Scientist: The target is large ribosomal subunit protein uL5 from Anaeromyxobacter sp.: MAARLKERYDKQLRAELMKELGFANPMQAPRLEKIVVNMGLGEAINNGKIIDASVEQLAAITGQKPVVTRARKSIANFKLRQGQSIGAMVTLRGDRMYEFFDRLVSIALPRVRDFKGVSPKAFDGKGNYTLGVREQIIFPEINYDKVEKIKGLNITVVTTARNDEEGRALLRHLGMPFRQ

The starting binder is a nanobody, numbered sequentially: QVQLVESGGGMVQPGGSLRLSCAASGFTFSVAEMSWVRRAPGKGPEWVSTIAGDAYYTSYAESVEGRFTISRDNAKNTLYLQMNSLKPEDTALYYCAKTEITRDDRLEYYWGQGTQVTVSS

In silico complex, binder last:
Amino acid sequence: MAARLKERYDKQLRAELMKELGFANPMQAPRLEKIVVNMGLGEAINNGKIIDASVEQLAAITGQKPVVTRARKSIANFKLRQGQSIGAMVTLRGDRMYEFFDRLVSIALPRVRDFKGVSPKAFDGKGNYTLGVREQIIFPEINYDKVEKIKGLNITVVTTARNDEEGRALLRHLGMPFRQ
Amino acid sequence: QVQLVESGGGMVQPGGSLRLSCAASGFTFSVAEMSWVRRAPGKGPEWVSTIAGDAYYTSYAESVEGRFTISRDNAKNTLYLQMNSLKPEDTALYYCAKTEITRDDRLEYYWGQGTQVTVSS
């Protein structure tokens, strides 16, 4: 079953992006590649049990089982062990990616208190966008009664855009509510 | 590549204040989630605070909440930790940490060299 936003991209938005950005070949049009969702789990350094709760919440939000992330690089004077659990993340591709993006922009973001839009400047120079969500409870999949602590999410939208201008155009057409 | 340089540590009496800085380079600072982590003598690392790239949200360990304030200046690529009402148990080596999602879909933390904070009478 195809996500409604993916169908809209294929049937309409790609062509609009080609016209706006001056592309002749549909393969040149920017598209979503993947979305990475992680919970800021600095606390996991001291308490591995908090990872279990975060995995459950990420699974509920994304519909996909998270991967526990681990420390990979040690800095010379810091003795954090390589492999120590430091967080949890989910990488979304294909239909689940489009379904998540759609829920994010259509349902979750509008539930943010005093929402004024997201920053149009949070691009990495290569068309990828990062959004911080202060409270996981803006997602309707989260059972508020079971939340012991409100936690933030970091959402990274990876695109095939060549630069931030193309990435911003892509996300705007997909419904990202950029701040004026 | 990624470089994180902490500064501002020193010796201070209980109840005093100190402001730590972390100069960042080698990455797009304004989109990076940043954290402070500390390591007391004889103990493992302890998470202190985290701030989102656009400073949209902050979070703190219970042991420092109300006393410490994390902030950032994206124009200067600098992360800060304002520490007030310092206690002897705050004595530690304080590290600046950066989160990165790699091309192979892994979340990595990068750490600076640390700056020493000593709280004693």

What is the site like?

Colleague: It is a face of beta strands bordered by loops and a helix. All structures and outcomes here come from computed predictions, not measurements.

Scientist: How would Y56W in CDR2 change the interaction?

Colleague: The prediction is that it wouldn't. Tryptophan offers a larger ring, but neither design has a reliable pose to show what it meets. The start remains the parent.

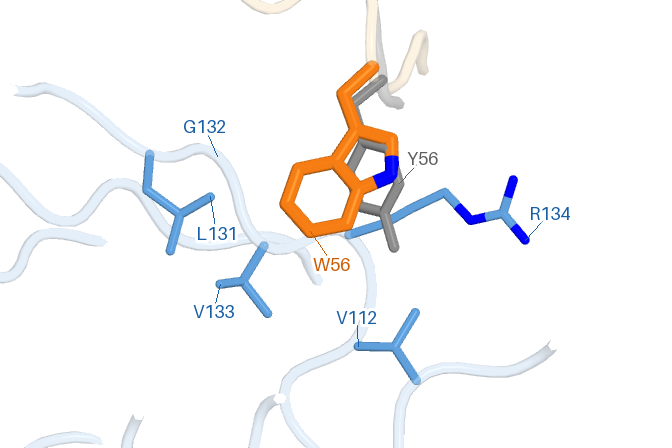
Y56W near target L131 and R134, with the old side chain gray, the new orange and target residues blue. Only one of the repeated predictions is pictured each time, with dashes for its possible hydrogen bonds; the text goes by what most predictions agree on, which may be fewer bonds.

Scientist: Say we combine Y56I+D105A, in CDR2 and CDR3. Gain, loss or no real change?

Colleague: A predicted loss. The binder gives up a ring and a negative charge, and with its placement uncertain, I can't blame either.

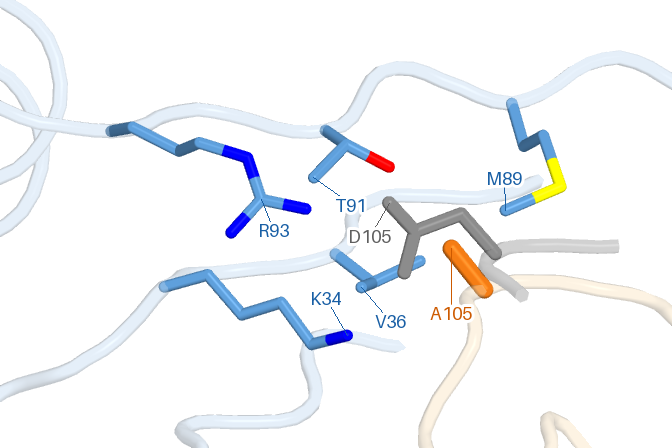
D105A near target K34 and R93.

Scientist: How does Y56W+Y57W compare with the parent?

Colleague: It is predicted to do slightly better, and becomes the parent. Y56W alone makes little difference, which points to the larger ring at CDR2 position 57, though the pose remains unresolved.

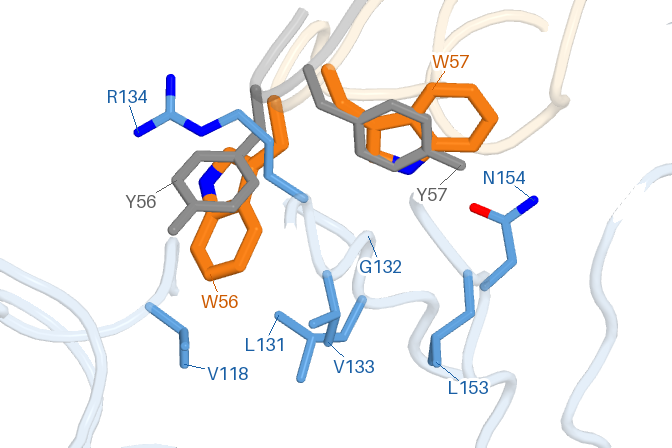
Y56W+Y57W near target G132, R134 and L153.

Scientist: Does T28Y+E33I in CDR1 push affinity up or down?

Colleague: Down, as computed. Two polar side chains become more hydrophobic, but there are no dependable contacts to explain the drop.

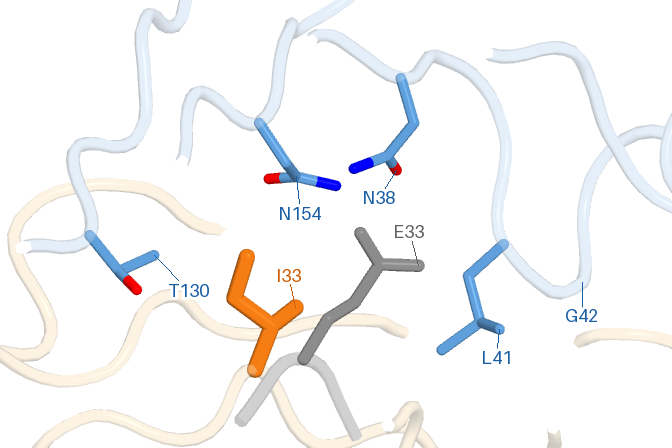
E33I near target N38 and N154.

Scientist: What would V31N+W57F do to the interaction?

Colleague: It is expected to weaken it. CDR1 gains an amide while CDR2 gets a smaller ring. Without a settled pose, the cause stays open.

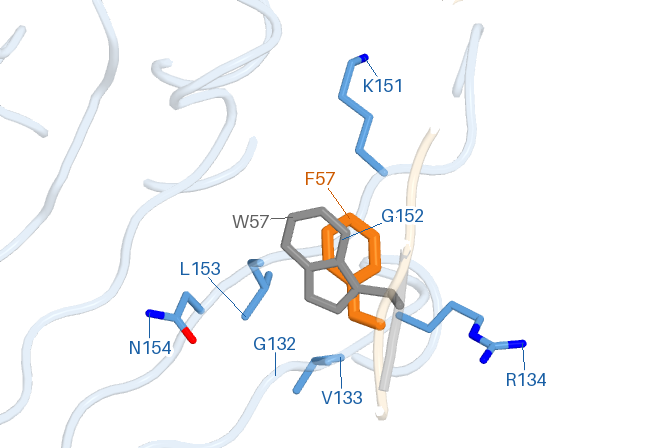
W57F near target R134 and L153.

Scientist: Suppose we introduce W57G+R106V. Any gain or loss?

Colleague: No real change is predicted, so the parent stays. Losing CDR3's arginine might offset losing the ring, or neither may matter much in this poorly placed binder.

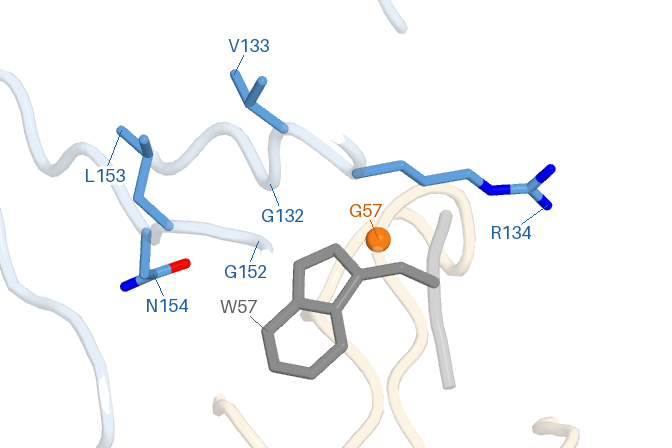
W57G near target G132 and R134.

Scientist: How does D54N+W56Y measure up?

Colleague: It slightly outperforms the parent in the prediction and replaces it. A credible pose now appears. The restored Y56 rests against target L131 and G132, with a backbone hydrogen bond to R134. Binder N54, now uncharged, only grazes target T130. Either CDR2 replacement could be responsible.

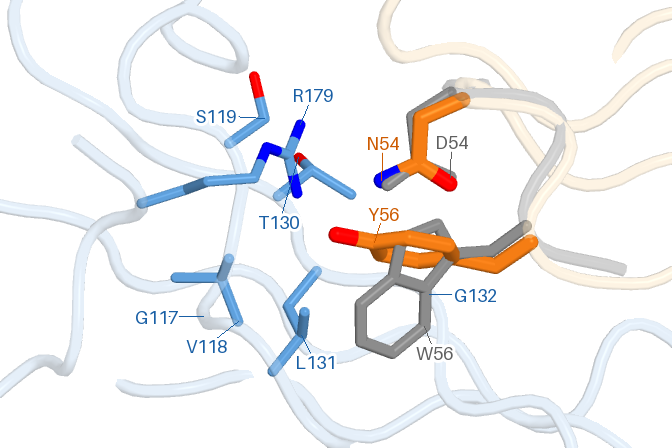
D54N+W56Y near target T130, L131 and G132.

Scientist: Which way does E33S move affinity?

Colleague: Down, in the model. Binder E33 hydrogen-bonds to N154 on a target strand. Serine is probably too short to reach, and the pose becomes uncertain.

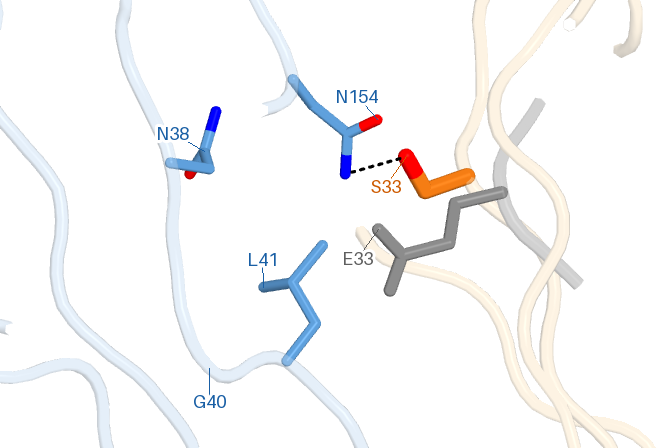
E33S near target N38 and N154.

Scientist: How would R106W alter the interaction?

Colleague: It is predicted to weaken it. Binder R106 lies against target R72 despite their like charges. Tryptophan removes that repulsion yet leaves no clear pose, so perhaps the rigid ring fits worse than a flexible chain.

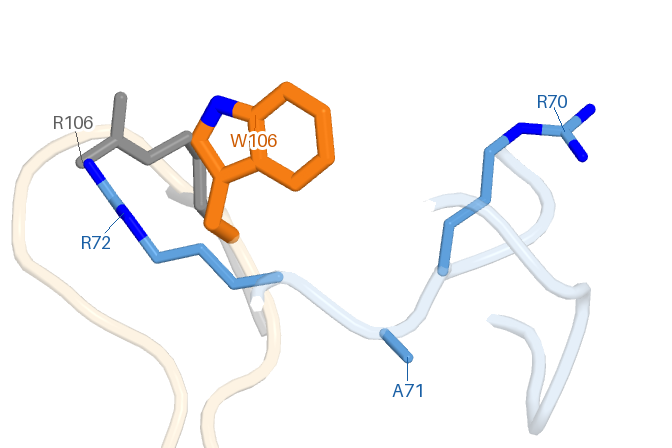
R106W near target R72.

Scientist: Say we make N54L. Gain, loss or neither?

Colleague: A large predicted gain, and this becomes the parent. Where asparagine just brushes target T130, leucine packs against A122 in a target loop. A nonpolar side chain plausibly suits that alanine's methyl group. Elsewhere, binder W47 gains contact with target I45 and binder W57 with target G40, while binder P45 loses a backbone hydrogen bond to target N46.

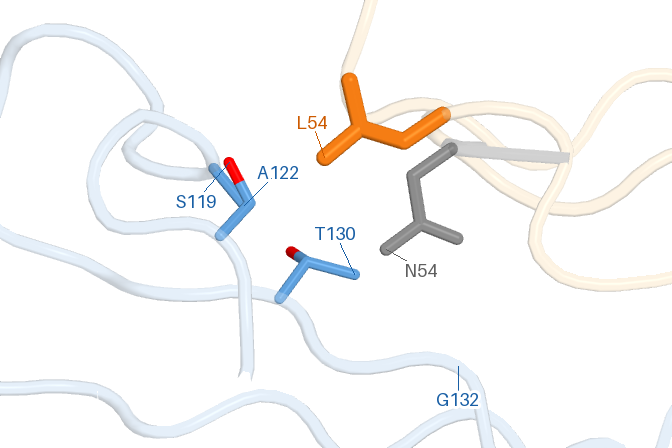
N54L near target A122 and T130.

Scientist: How does E33H fare against this parent?

Colleague: It is computed to fare far worse. The pose in which E33 bonds to target N154 is no longer dependable. Histidine can also hydrogen-bond, so glutamate's reach, shape or charge seems to matter.

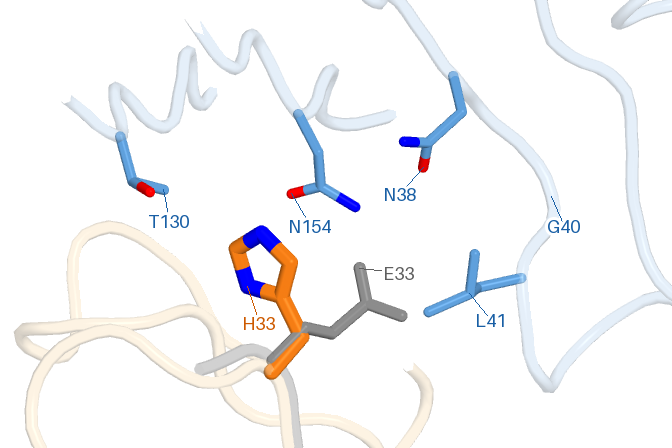
E33H near target T130 and N154.

Scientist: Does V31L+E33H raise or lower affinity?

Colleague: It sharply lowers predicted affinity. In the parent, V31 touches target A122 and E33 bonds to target N154, whereas this variant can't be placed reliably. E33H alone does similar damage, so we learn little about leucine.

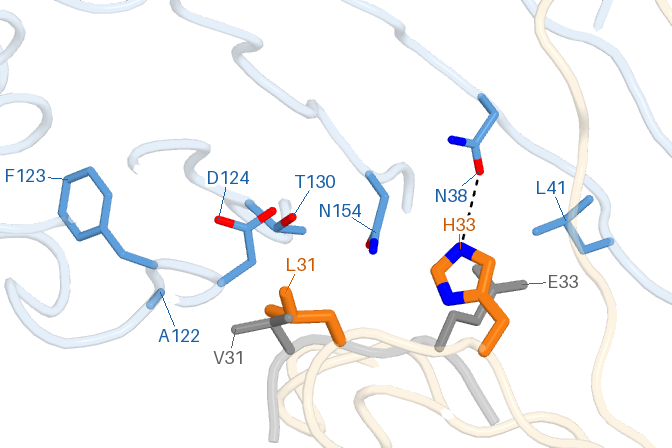
V31L+E33H near target A122 and N154.

Scientist: How would L54N+W57Y affect the interaction?

Colleague: It is expected to weaken it greatly, leaving the pose unclear. The parent's L54 meets target A122, while its W57 spans target G40, G132, R134 and G152 and hydrogen-bonds to the L153 backbone. Tyrosine may not cover that surface, but undoing the leucine could explain the loss by itself.

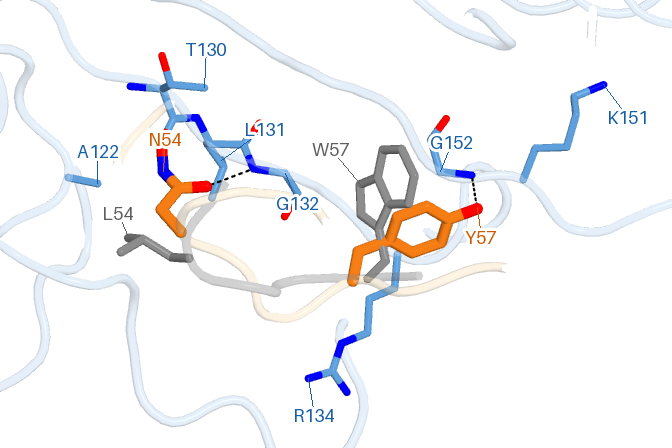
L54N+W57Y near target A122, G132 and R134.

Scientist: And with V31Q+R106S, a gain or a loss?

Colleague: A large computed loss. Q31 trades valine's packing against target A122 for hydrogen bonds to the A122 and F123 backbone and contact with D124. Binder S106 scarcely reaches target R72. Binder T28 loses its hold on target D124, and binder W47 leaves target I45, although contacts form elsewhere. The new bonds apparently don't repay what is lost, but I can't separate the two replacements.

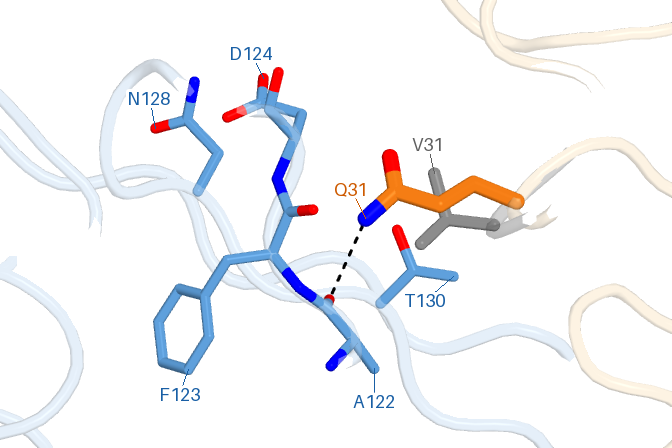
V31Q near target A122, F123 and D124.

Scientist: How does Y109L in CDR3 compare?

Colleague: It is predicted to roughly match the parent, which stays. Leucine keeps tyrosine's packing against target I86 but drops the hydrogen bond to its backbone, suggesting that bond is dispensable. Other contacts shift too: binder E108 loses its salt bridge to target R72, while binder E33 gains contact with target L41.

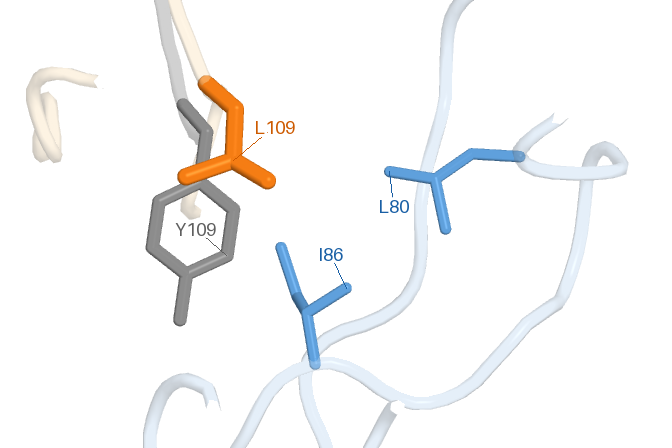
Y109L near target L80 and I86.

Scientist: Which design comes out best overall?

Colleague: The one carrying D54L+Y57W relative to the start. It is predicted to bind far better, with moderate confidence in its interface: QVQLVESGGGMVQPGGSLRLSCAASGFTFSVAEMSWVRRAPGKGPEWVSTIAGLAYWTSYAESVEGRFTISRDNAKNTLYLQMNSLKPEDTALYYCAKTEITRDDRLEYYWGQGTQVTVSS

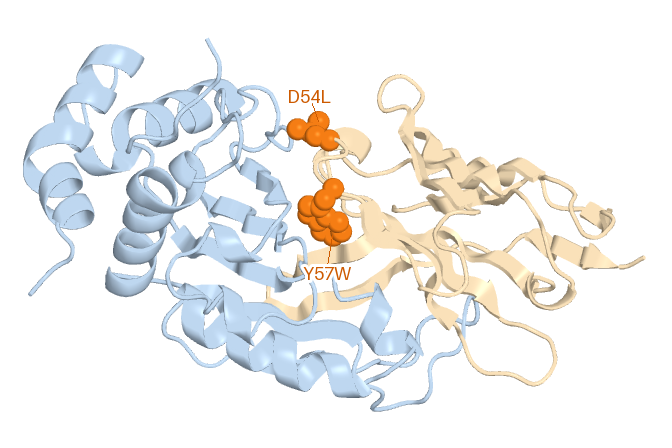
The final complex, with the target pale blue, the binder pale orange and the D54L+Y57W side chains as orange spheres.

Scientist: So what does this target want from a binder?

Colleague: The predictions favor nonpolar leucine at binder position 54, against target A122, and glutamate at binder position 33, reaching target N154. More tentatively, they favor tryptophan at 57, lying across target G132 and R134.

The modelled interface also pairs binder D105 with target K34 and R93, and binder E108 with target R72, while framework V37, P45, Y95 and W111 surround target F78. No variant tests those individually. Binder position 109 accepts tyrosine or leucine against target I86.

The predictions argue against serine or histidine at binder position 33, asparagine at 54 and tryptophan at 106. Keeping V31 is prudent, though it only ever changes alongside another residue.